Tuning a nanobody against a TRAM domain-containing protein from Treponema denticola

Our target, a TRAM domain-containing protein from Treponema denticola, or possibly one domain of it: MTELKGLLENKPCFIVLEKPQLIFSIIQQDGEKIKVKYSGSKAKELKDKLKGSYVKIYGRYISDKIFIAENIVKL

Our starting nanobody: EVQLVESGGGLVQAGGSLRLFCAASGFNASGLPAAWLRQAPGKRREWVALITSGDSTEYADSVKDRFTISRDNAKNTVSLQMNSLKPEDTAIYFCARYTPDGDLLWGQGTQVTVSS

Co-folded model of the target and the binder:
Amino acid sequence: MTELKGLLENKPCFIVLEKPQLIFSIIQQDGEKIKVKYSGSKAKELKDKLKGSYVKIYGRYISDKIFIAENIVKL
Amino acid sequence: EVQLVESGGGLVQAGGSLRLFCAASGFNASGLPAAWLRQAPGKRREWVALITSGDSTEYADSVKDRFTISRDNAKNTVSLQMNSLKPEDTAIYFCARYTPDGDLLWGQGTQVTVSS
Repeated sequence: MTELKGLLENKPCFIVLEKPQLIFSIIQQDGEKIKVKYSGSKAKELKDKLKGSYVKIYGRYISDKIFIAENIVKL
Repeated sequence: EVQLVESGGGLVQAGGSLRLFCAASGFNASGLPAAWLRQAPGKRREWVALITSGDSTEYADSVKDRFTISRDNAKNTVSLQMNSLKPEDTAIYFCARYTPDGDLLWGQGTQVTVSS
């Protein structure tokens, strides 16, 4: 499992297609923007709690720009 | 009107110091994370200093021990003290702040030019 850290660039978007997801982007220290997807049970709860946050995210990349989150911690 | 204004930039000799200021008006940014970013010509905008909602600070390795971020919640301002400046620090410096609704804002920036 890999660690990702950054400032939320936008407000989280909660969607339900085949499964509930929370989607947002972060800006890393070097300016790189990473899209993050979280499908955990807290996805709906976190929509309002993560806005305007600096976060540490544990999970894995599925591409060079997209990260699947397993756990999200506000810093 | 919502405004975020950076100031304090200028021309300085290597080894000198500058202090940047970031003032927010039209919204309350108290207690939310804040950062200073910079963009040198031809480079991506990168953050160099950050203060968390809990007042912890983080710095890019390239500026660590030379730059200090601080804030004054009563005045709704964030500052960056820059010491021991190098030509490599030449950039436009931007302050990033959050509105309470979660929007990330920054201003037009303030130019810092460090001559050798």

The site is a set of target strands carrying Lys5, Leu7, Leu8 and Tyr54, bordered by loops carrying Lys11, Gln29, Asp30, Lys51 and Gly52. The nanobody meets it with both its framework and its CDR loops. Numbering is sequential along each chain, with no antibody scheme. All structures and binding changes here are computed predictions, and none is measured.

Every swap is in the nanobody, and the residues it touches are the target's. The starting design is our first running best.

Trial 1 changes aspartate 101 to serine and leucine 104 to asparagine, both in CDR3. Asp101 grazes Lys11 and Lys51, while Leu104 brushes Leu8, Glu9 and Ile27. The modelled interaction gets much weaker, and no reliable binding arrangement emerges. Losing a negative charge near two lysines could hurt, as could losing a hydrophobic side chain, but we cannot separate the two.

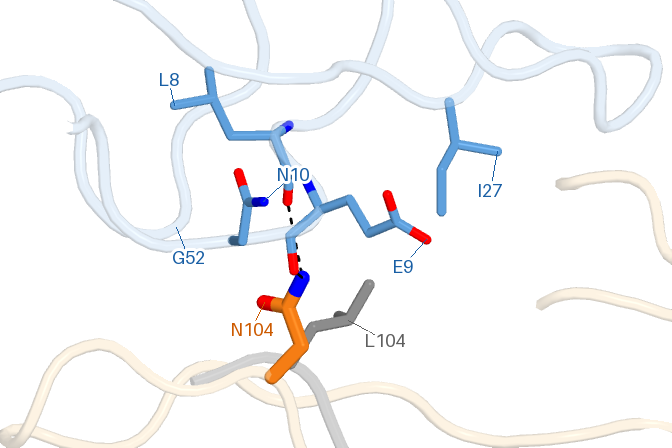
Leucine 104 to asparagine near target Leu8, Glu9 and Ile27, with the old side chain gray, the new one orange and target residues blue. Throughout, dashed lines are the polar contacts of just the one model drawn; a bond that most other predictions lack is treated as absent in the text.

Trial 2 takes leucine 50 to threonine and glycine 102 to threonine. Leu50, in CDR2, rests against Leu7 and Tyr54; Gly102, in CDR3, skims Lys11, Lys51 and Gly52. This variant underperforms badly in silico, with its placement uncertain. Threonine may cover the hydrophobic patch poorly at 50, or restrict the loop at 102.

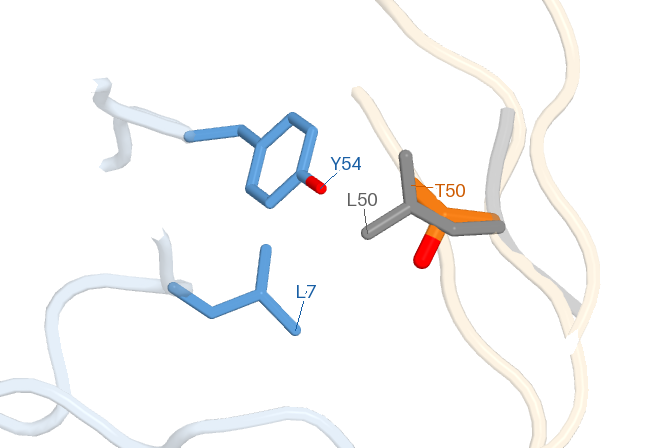
Leucine 50 to threonine, laid onto the earlier design's pose, beside target Leu7 and Tyr54.

In trial 3 we have leucine 50 to phenylalanine, threonine 52 to serine and leucine 104 to serine. Leu50 lies on Leu7 and Tyr54, its CDR2 neighbor Thr52 lies on Tyr54 and Leu75, and Leu104 is peripheral. The result is expected to be a much weaker binder, and it cannot be docked with confidence. Perhaps the ring fits poorly, or the serines give up useful nonpolar surface.

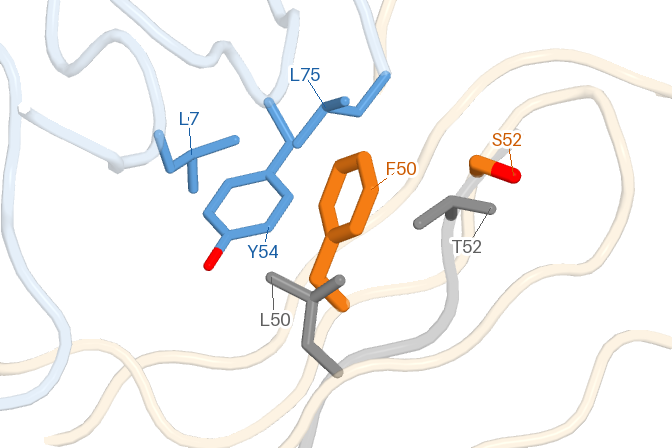
Leucine 50 to phenylalanine and threonine 52 to serine, with target Leu7, Tyr54 and Leu75.

Trial 4 pairs serine 53 to arginine with tyrosine 98 to histidine. Ser53, in CDR2, only just reaches Leu75. Tyr98, in CDR3, hydrogen bonds to the backbone of Leu8 and sits against Gly52. The pair is computed to be unfavorable. His98 keeps both contacts, adding packing on Leu7 and a bond to Gly52's backbone, and new backbone bonds form elsewhere. But Arg53 lands near the target's Lys74, and the nanobody's Asp103 loses its salt bridge to Lys11. Those electrostatic costs may outweigh the gains.

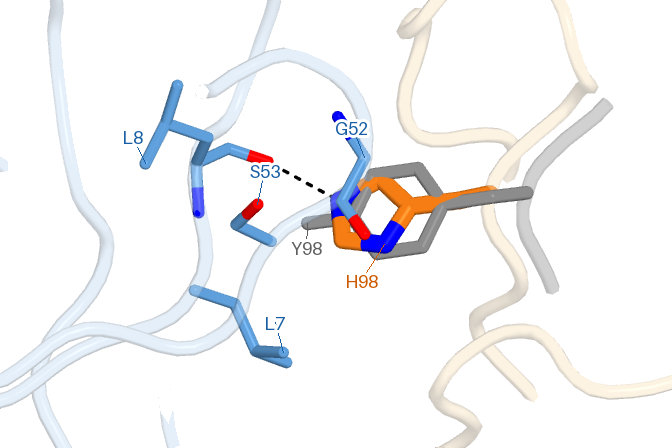
Tyrosine 98 to histidine beside target Leu7, Leu8 and Gly52.

Trial 5 brings threonine 52 to serine, tyrosine 98 to phenylalanine and leucine 104 to tyrosine. These positions touch Tyr54 and Leu75, Leu8 and Gly52, and the edge around Glu9, respectively. Predicted binding weakens sharply, leaving no dependable pose. Phenylalanine has no side-chain hydrogen bond to offer Leu8, which is one possible cause among three.

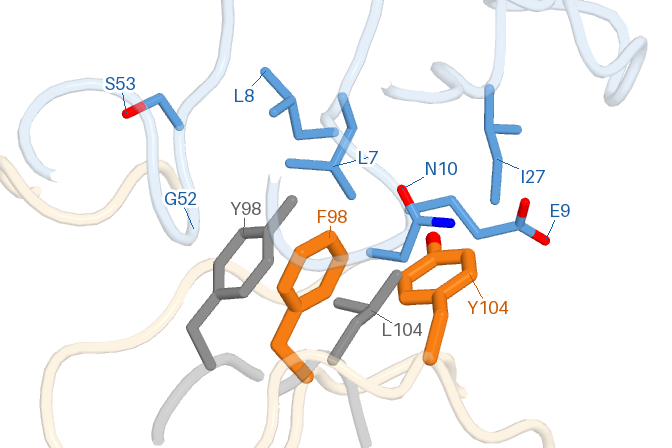
Tyrosine 98 to phenylalanine and leucine 104 to tyrosine, with target Leu8, Glu9, Ile27 and Gly52.

Trial 6 combines tyrosine 98 to phenylalanine with proline 100 to leucine. Tyr98 holds the Leu8 backbone, and Pro100 makes glancing contact with Lys51. The variant underperforms in silico, and its position is unresolved. The missing hydroxyl is again a suspect, though removing proline could also loosen CDR3.

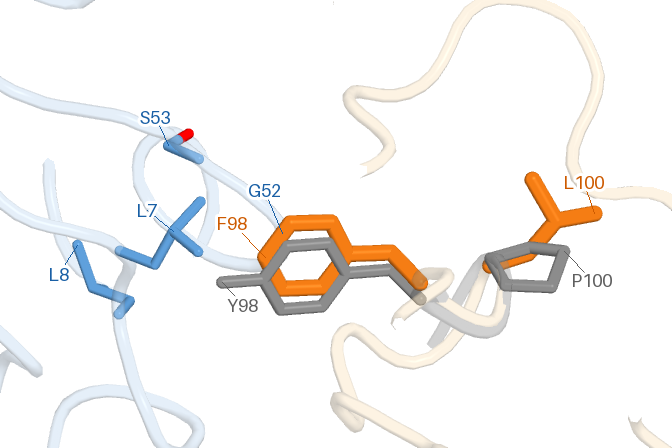
Tyrosine 98 to phenylalanine and proline 100 to leucine, near target Leu8 and Gly52.

Trial 7 makes two CDR2 swaps, leucine 50 to isoleucine and glutamate 58 to aspartate. Leu50 covers Leu7 and Tyr54. Glu58 forms a salt bridge with Lys5, and both hydrogen bonds to and leans on Tyr54. The modelled interaction gets stronger, and the pair enters the running best.

Ile50 and Asp58 keep all those contacts. In the nanobody's framework, Arg44 gains a hydrogen bond to the backbone of Asp30, and Glu46 gains one to Gln29. Meanwhile its Pro33 stops packing on Ser53, and Thr52 on Tyr54. The same chemistry in a different shape may let the nanobody seat better, though neither swap can be credited alone.

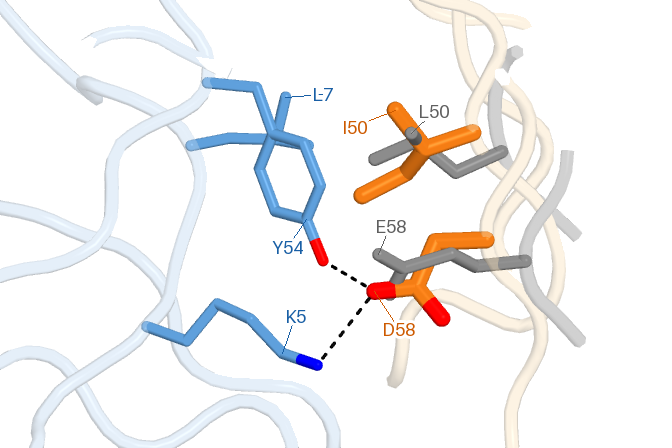
Glutamate 58 to aspartate and leucine 50 to isoleucine, facing target Lys5, Leu7 and Tyr54.

Trial 8 tries proline 33 to histidine, tyrosine 98 to leucine and aspartate 103 to tyrosine. Pro33, in CDR1, now just grazes Gly52, while Tyr98 bonds to Leu8 and Asp103 pairs with Lys11. The set is computed to be strongly unfavorable and yields no trustworthy complex. The new side chains can supply neither that hydrogen bond nor that salt bridge, a plausible explanation.

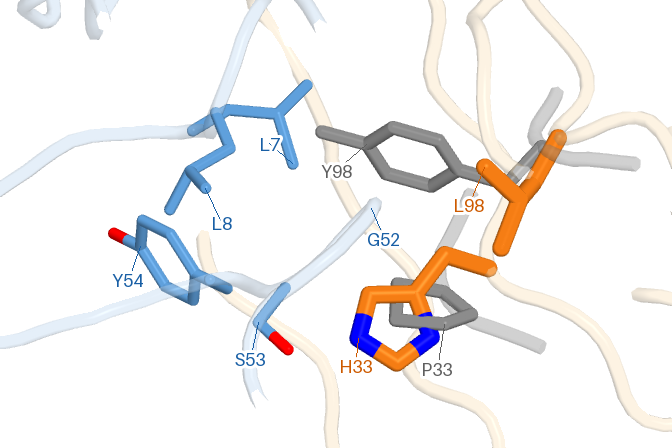
Proline 33 to histidine and tyrosine 98 to leucine, with target Leu8, Gly52 and Ser53.

For trial 9, the swaps are aspartate 58 to tyrosine, tyrosine 98 to histidine and leucine 104 to tyrosine. Asp58 engages Lys5 and Tyr54, Tyr98 engages Leu8 and Gly52, and Leu104 lies at the rim. We expect a far weaker binder, with no settled orientation. Histidine could reach Leu8 in trial 4, so suspicion also falls on the lost charge at 58 and the added bulk at 104.

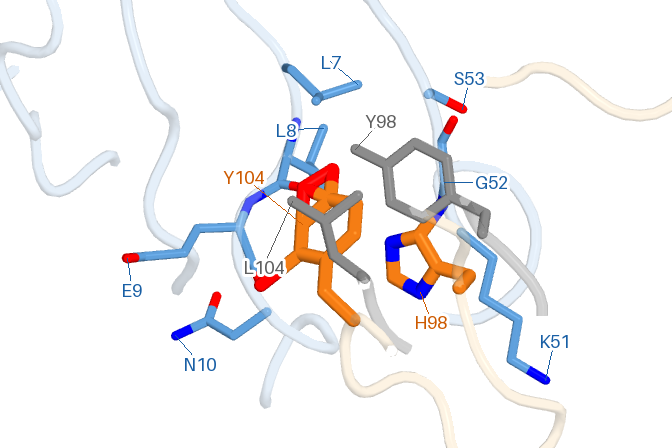
Tyrosine 98 to histidine and leucine 104 to tyrosine, near target Leu8, Glu9 and Gly52.

Trial 10 changes threonine 52 to serine and tyrosine 98 to serine, at the contacts with Leu75 and with Leu8 and Gly52. In silico it underperforms by a wide margin, and the pose is uncertain. Serine keeps a hydroxyl at 98, but probably holds it too far from the target's backbone.

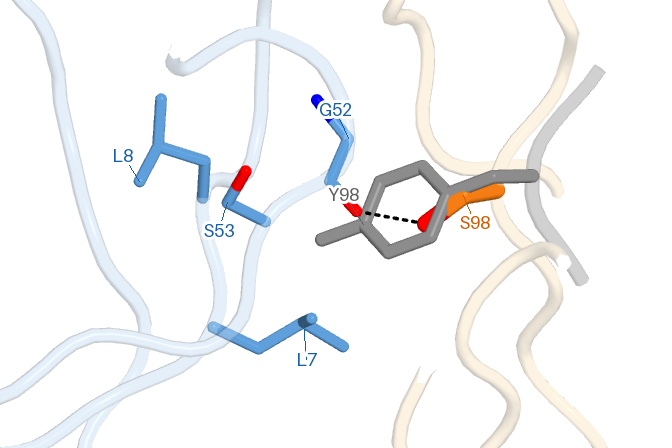
Tyrosine 98 to serine opposite target Leu8 and Gly52.

Trial 11 involves alanine 35 to arginine, glycine 102 to arginine and leucine 104 to proline. All three touch lightly: Ala35, in CDR1, at Leu7, Gly102 at Lys11, Lys51 and Gly52, and Leu104 at Leu8, Glu9 and Ile27. The modelled interaction gets far weaker, without a credible docking. Arginine may suit a spot beside Leu7 poorly, and proline may distort CDR3.

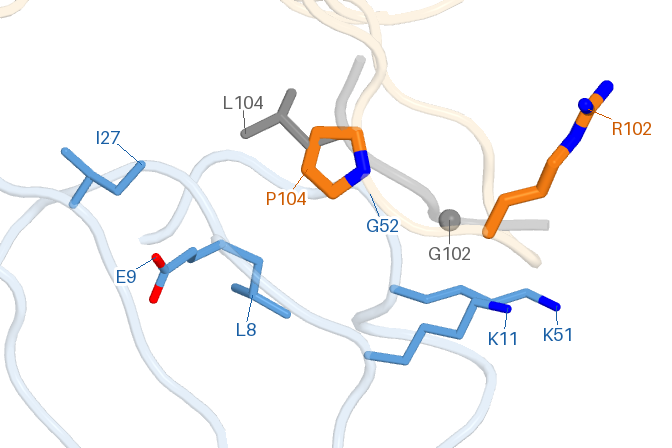
Glycine 102 to arginine and leucine 104 to proline, laid onto the earlier design's pose, near target Glu9, Lys11 and Lys51.

Trial 12 stays within CDR3, with tyrosine 98 to lysine, glycine 102 to alanine and leucine 104 to phenylalanine. Of these, only Tyr98 makes firm contacts, to Leu8 and Gly52. The combination is computed to be highly unfavorable, and its placement is unreliable. Trading the ring for a flexible positive charge, on a surface already rich in lysine, may contribute.

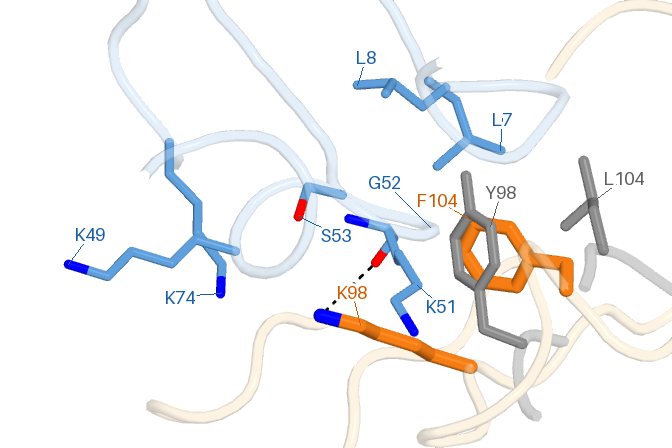
Tyrosine 98 to lysine and leucine 104 to phenylalanine, with target Leu8, Lys51 and Gly52.

Trial 13 takes isoleucine 50 to glycine, aspartate 58 to leucine and proline 100 to valine. Ile50 and Asp58 share Tyr54 and contact Leu7 and Lys5, respectively; Pro100 brushes Lys51. The variant is expected to be a much weaker binder and finds no convincing pose. It probably suffers from losing hydrophobic cover and a charge pair together.

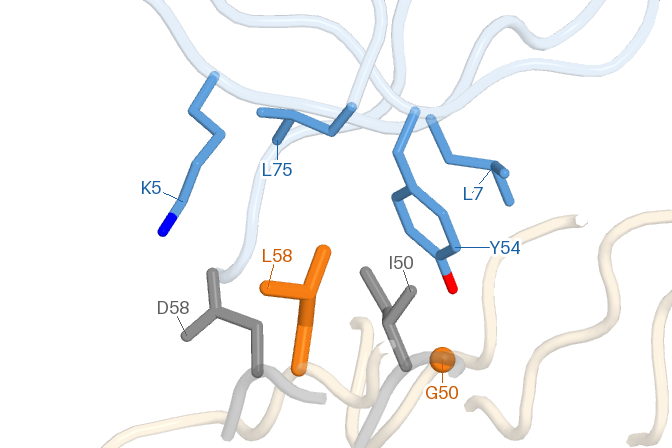
Aspartate 58 to leucine and isoleucine 50 to glycine, beside target Lys5, Leu7 and Tyr54.

Trial 14 introduces alanine 35 to tyrosine, tyrosine 98 to arginine and leucine 104 to isoleucine. Ala35 skims Leu7, Tyr98 bonds to Leu8, and Leu104 skims Ile27 and its surroundings. Computed binding falls steeply, and the complex is ill defined. Crowding at 35 or the lost ring at 98 could be responsible.

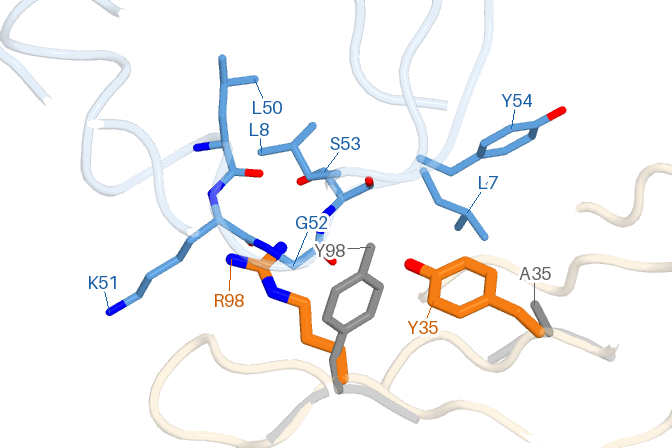
Tyrosine 98 to arginine and alanine 35 to tyrosine, laid onto the earlier design's pose, near target Leu7, Leu8 and Gly52.

Trial 15 makes the swaps proline 33 to valine, threonine 57 to isoleucine and aspartate 101 to glutamate. Pro33 grazes Gly52, Thr57 in CDR2 has no lasting target contact, and Asp101 grazes Lys11 and Lys51. This design outperforms the running best in silico and replaces it, carrying all three swaps forward.

Val33 lightly touches Leu7, Gly52, Ser53 and Tyr54, Ile57 still makes no steady contact, and Glu101 stays near the same lysines. The nanobody's Arg44 gains a salt bridge to Asp30. The local contacts explain little, so a subtle shift in seating is only a guess.

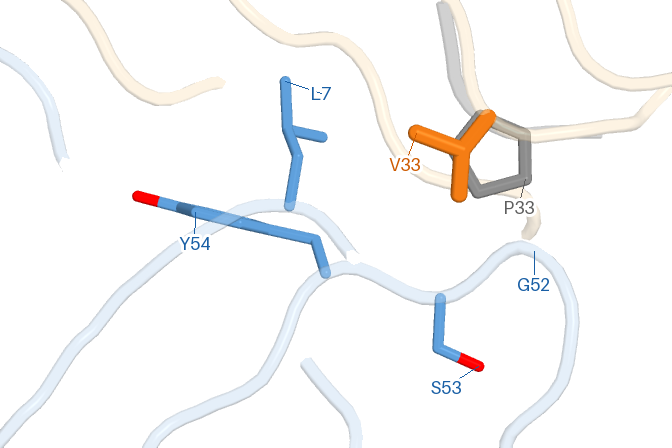
Proline 33 to valine, with target Leu7, Gly52, Ser53 and Tyr54.

Trial 16 changes alanine 35 to threonine and glycine 102 to alanine, which sit lightly against Leu7 and against Lys11, Lys51 and Gly52. The modelled interaction gets much weaker. Thr35 now presses on Leu7 and Ala102 on both lysines, and the backbone of Glu101 bonds to Lys11. Yet the framework's Arg44 loses both links to Asp30, and its Trp47 leaves Leu7. Filling these small spaces may lever the framework out of place.

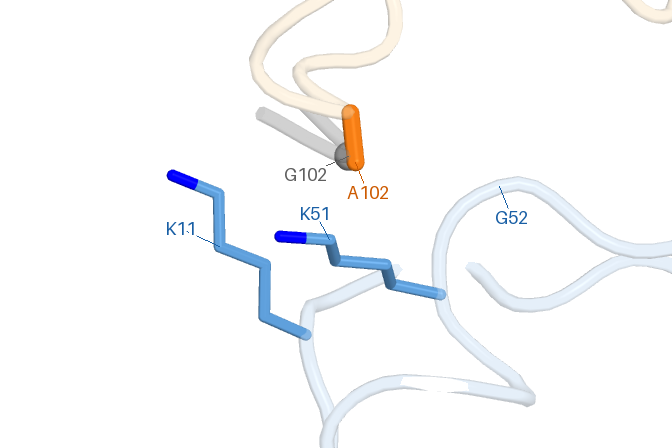
Glycine 102 to alanine beside target Lys11, Lys51 and Gly52.

Trial 17 pairs glycine 102 to serine with aspartate 103 to tyrosine. Gly102 lies by the two lysines, and Asp103 bridges to Lys11. The swaps are computed to be very unfavorable. Ser102 packs against both lysines and Glu101's backbone bonds to Lys11, but Tyr103 merely rests on Lys11, and Trp47 again loses Leu7. The added contacts apparently cannot make up for those losses.

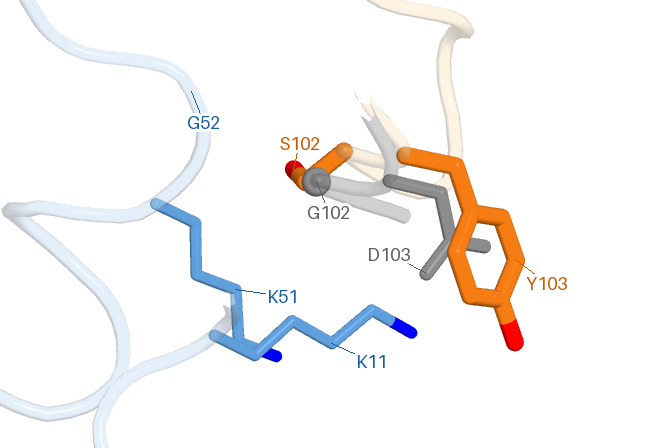
Glycine 102 to serine and aspartate 103 to tyrosine, with target Lys11, Lys51 and Gly52.

Trial 18 combines glutamate 101 to aspartate, glycine 102 to arginine and aspartate 103 to glutamate. The first two graze Lys11 and Lys51, and the third pairs with Lys11. This variant is expected to be a weaker binder. Asp101 and Glu103 both form salt bridges to Lys11, and Arg102 lies against Lys51 and Gly52, but Trp47 once more loses Leu7. That recurring loss suggests that a side chain at 102 shifts the interface, although no trial isolates it.

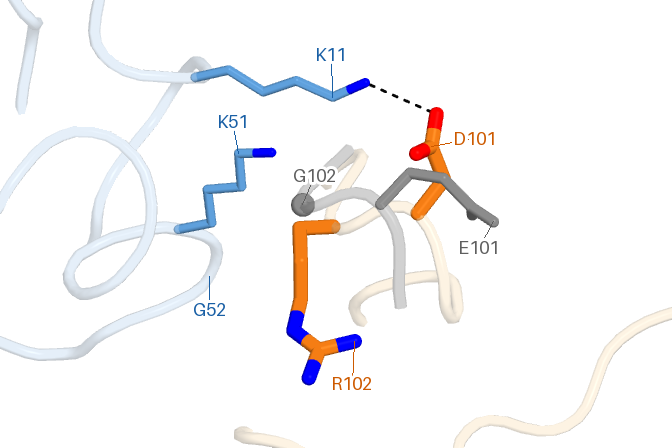
Glycine 102 to arginine and glutamate 101 to aspartate, near target Lys11, Lys51 and Gly52.

The overall best is the design from trial 15: EVQLVESGGGLVQAGGSLRLFCAASGFNASGLVAAWLRQAPGKRREWVAIITSGDSIDYADSVKDRFTISRDNAKNTVSLQMNSLKPEDTAIYFCARYTPEGDLLWGQGTQVTVSS

It carries Val33, Ile50, Ile57, Asp58 and Glu101. It far outperforms the starting nanobody in silico, though confidence in its predicted interface is only moderate.

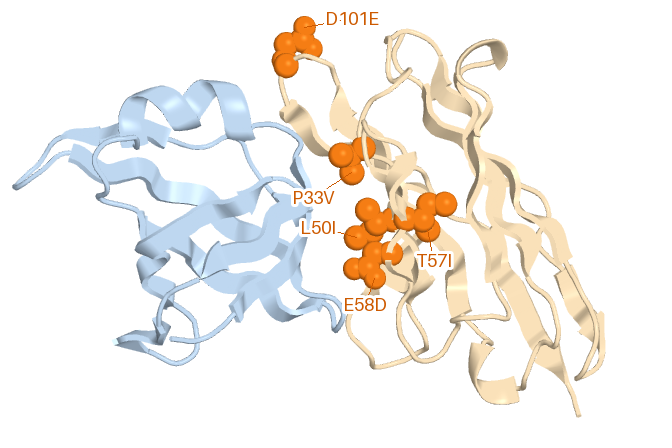
The whole final complex, target pale blue and nanobody pale orange, with side chains that differ from the start as orange spheres.

So what does this target want? The predictions favor hydrophobic cover over its Leu7 and Tyr54, supplied by the nanobody's Trp47 and a branched aliphatic residue such as Ile50, with Thr52 against Leu75. They favor acids at nanobody positions 58 and 103, facing Lys5 and Lys11, and tyrosine at 98, whose ring can deliver a hydrogen bond to Leu8's backbone.

The framework's role is inferred from contacts alone, since it is never swapped. Arg44 pairs with the target's Asp30 and Glu32, Glu46 and Trp47 hydrogen bond to Gln29, Ala60 rests on Gln29, and Trp106 rests on Ile27.

The predictions also favor leaving the nanobody's Ala35, Gly102 and Leu104 alone, however light their contacts, and they discourage removing its acids or adding positive charge near the target's lysines. Because every trial mixes swaps, these remain inferences. Their common thread is that small changes preserving the main contacts can pay off in the models, while extra contacts that come at the expense of those anchors do not.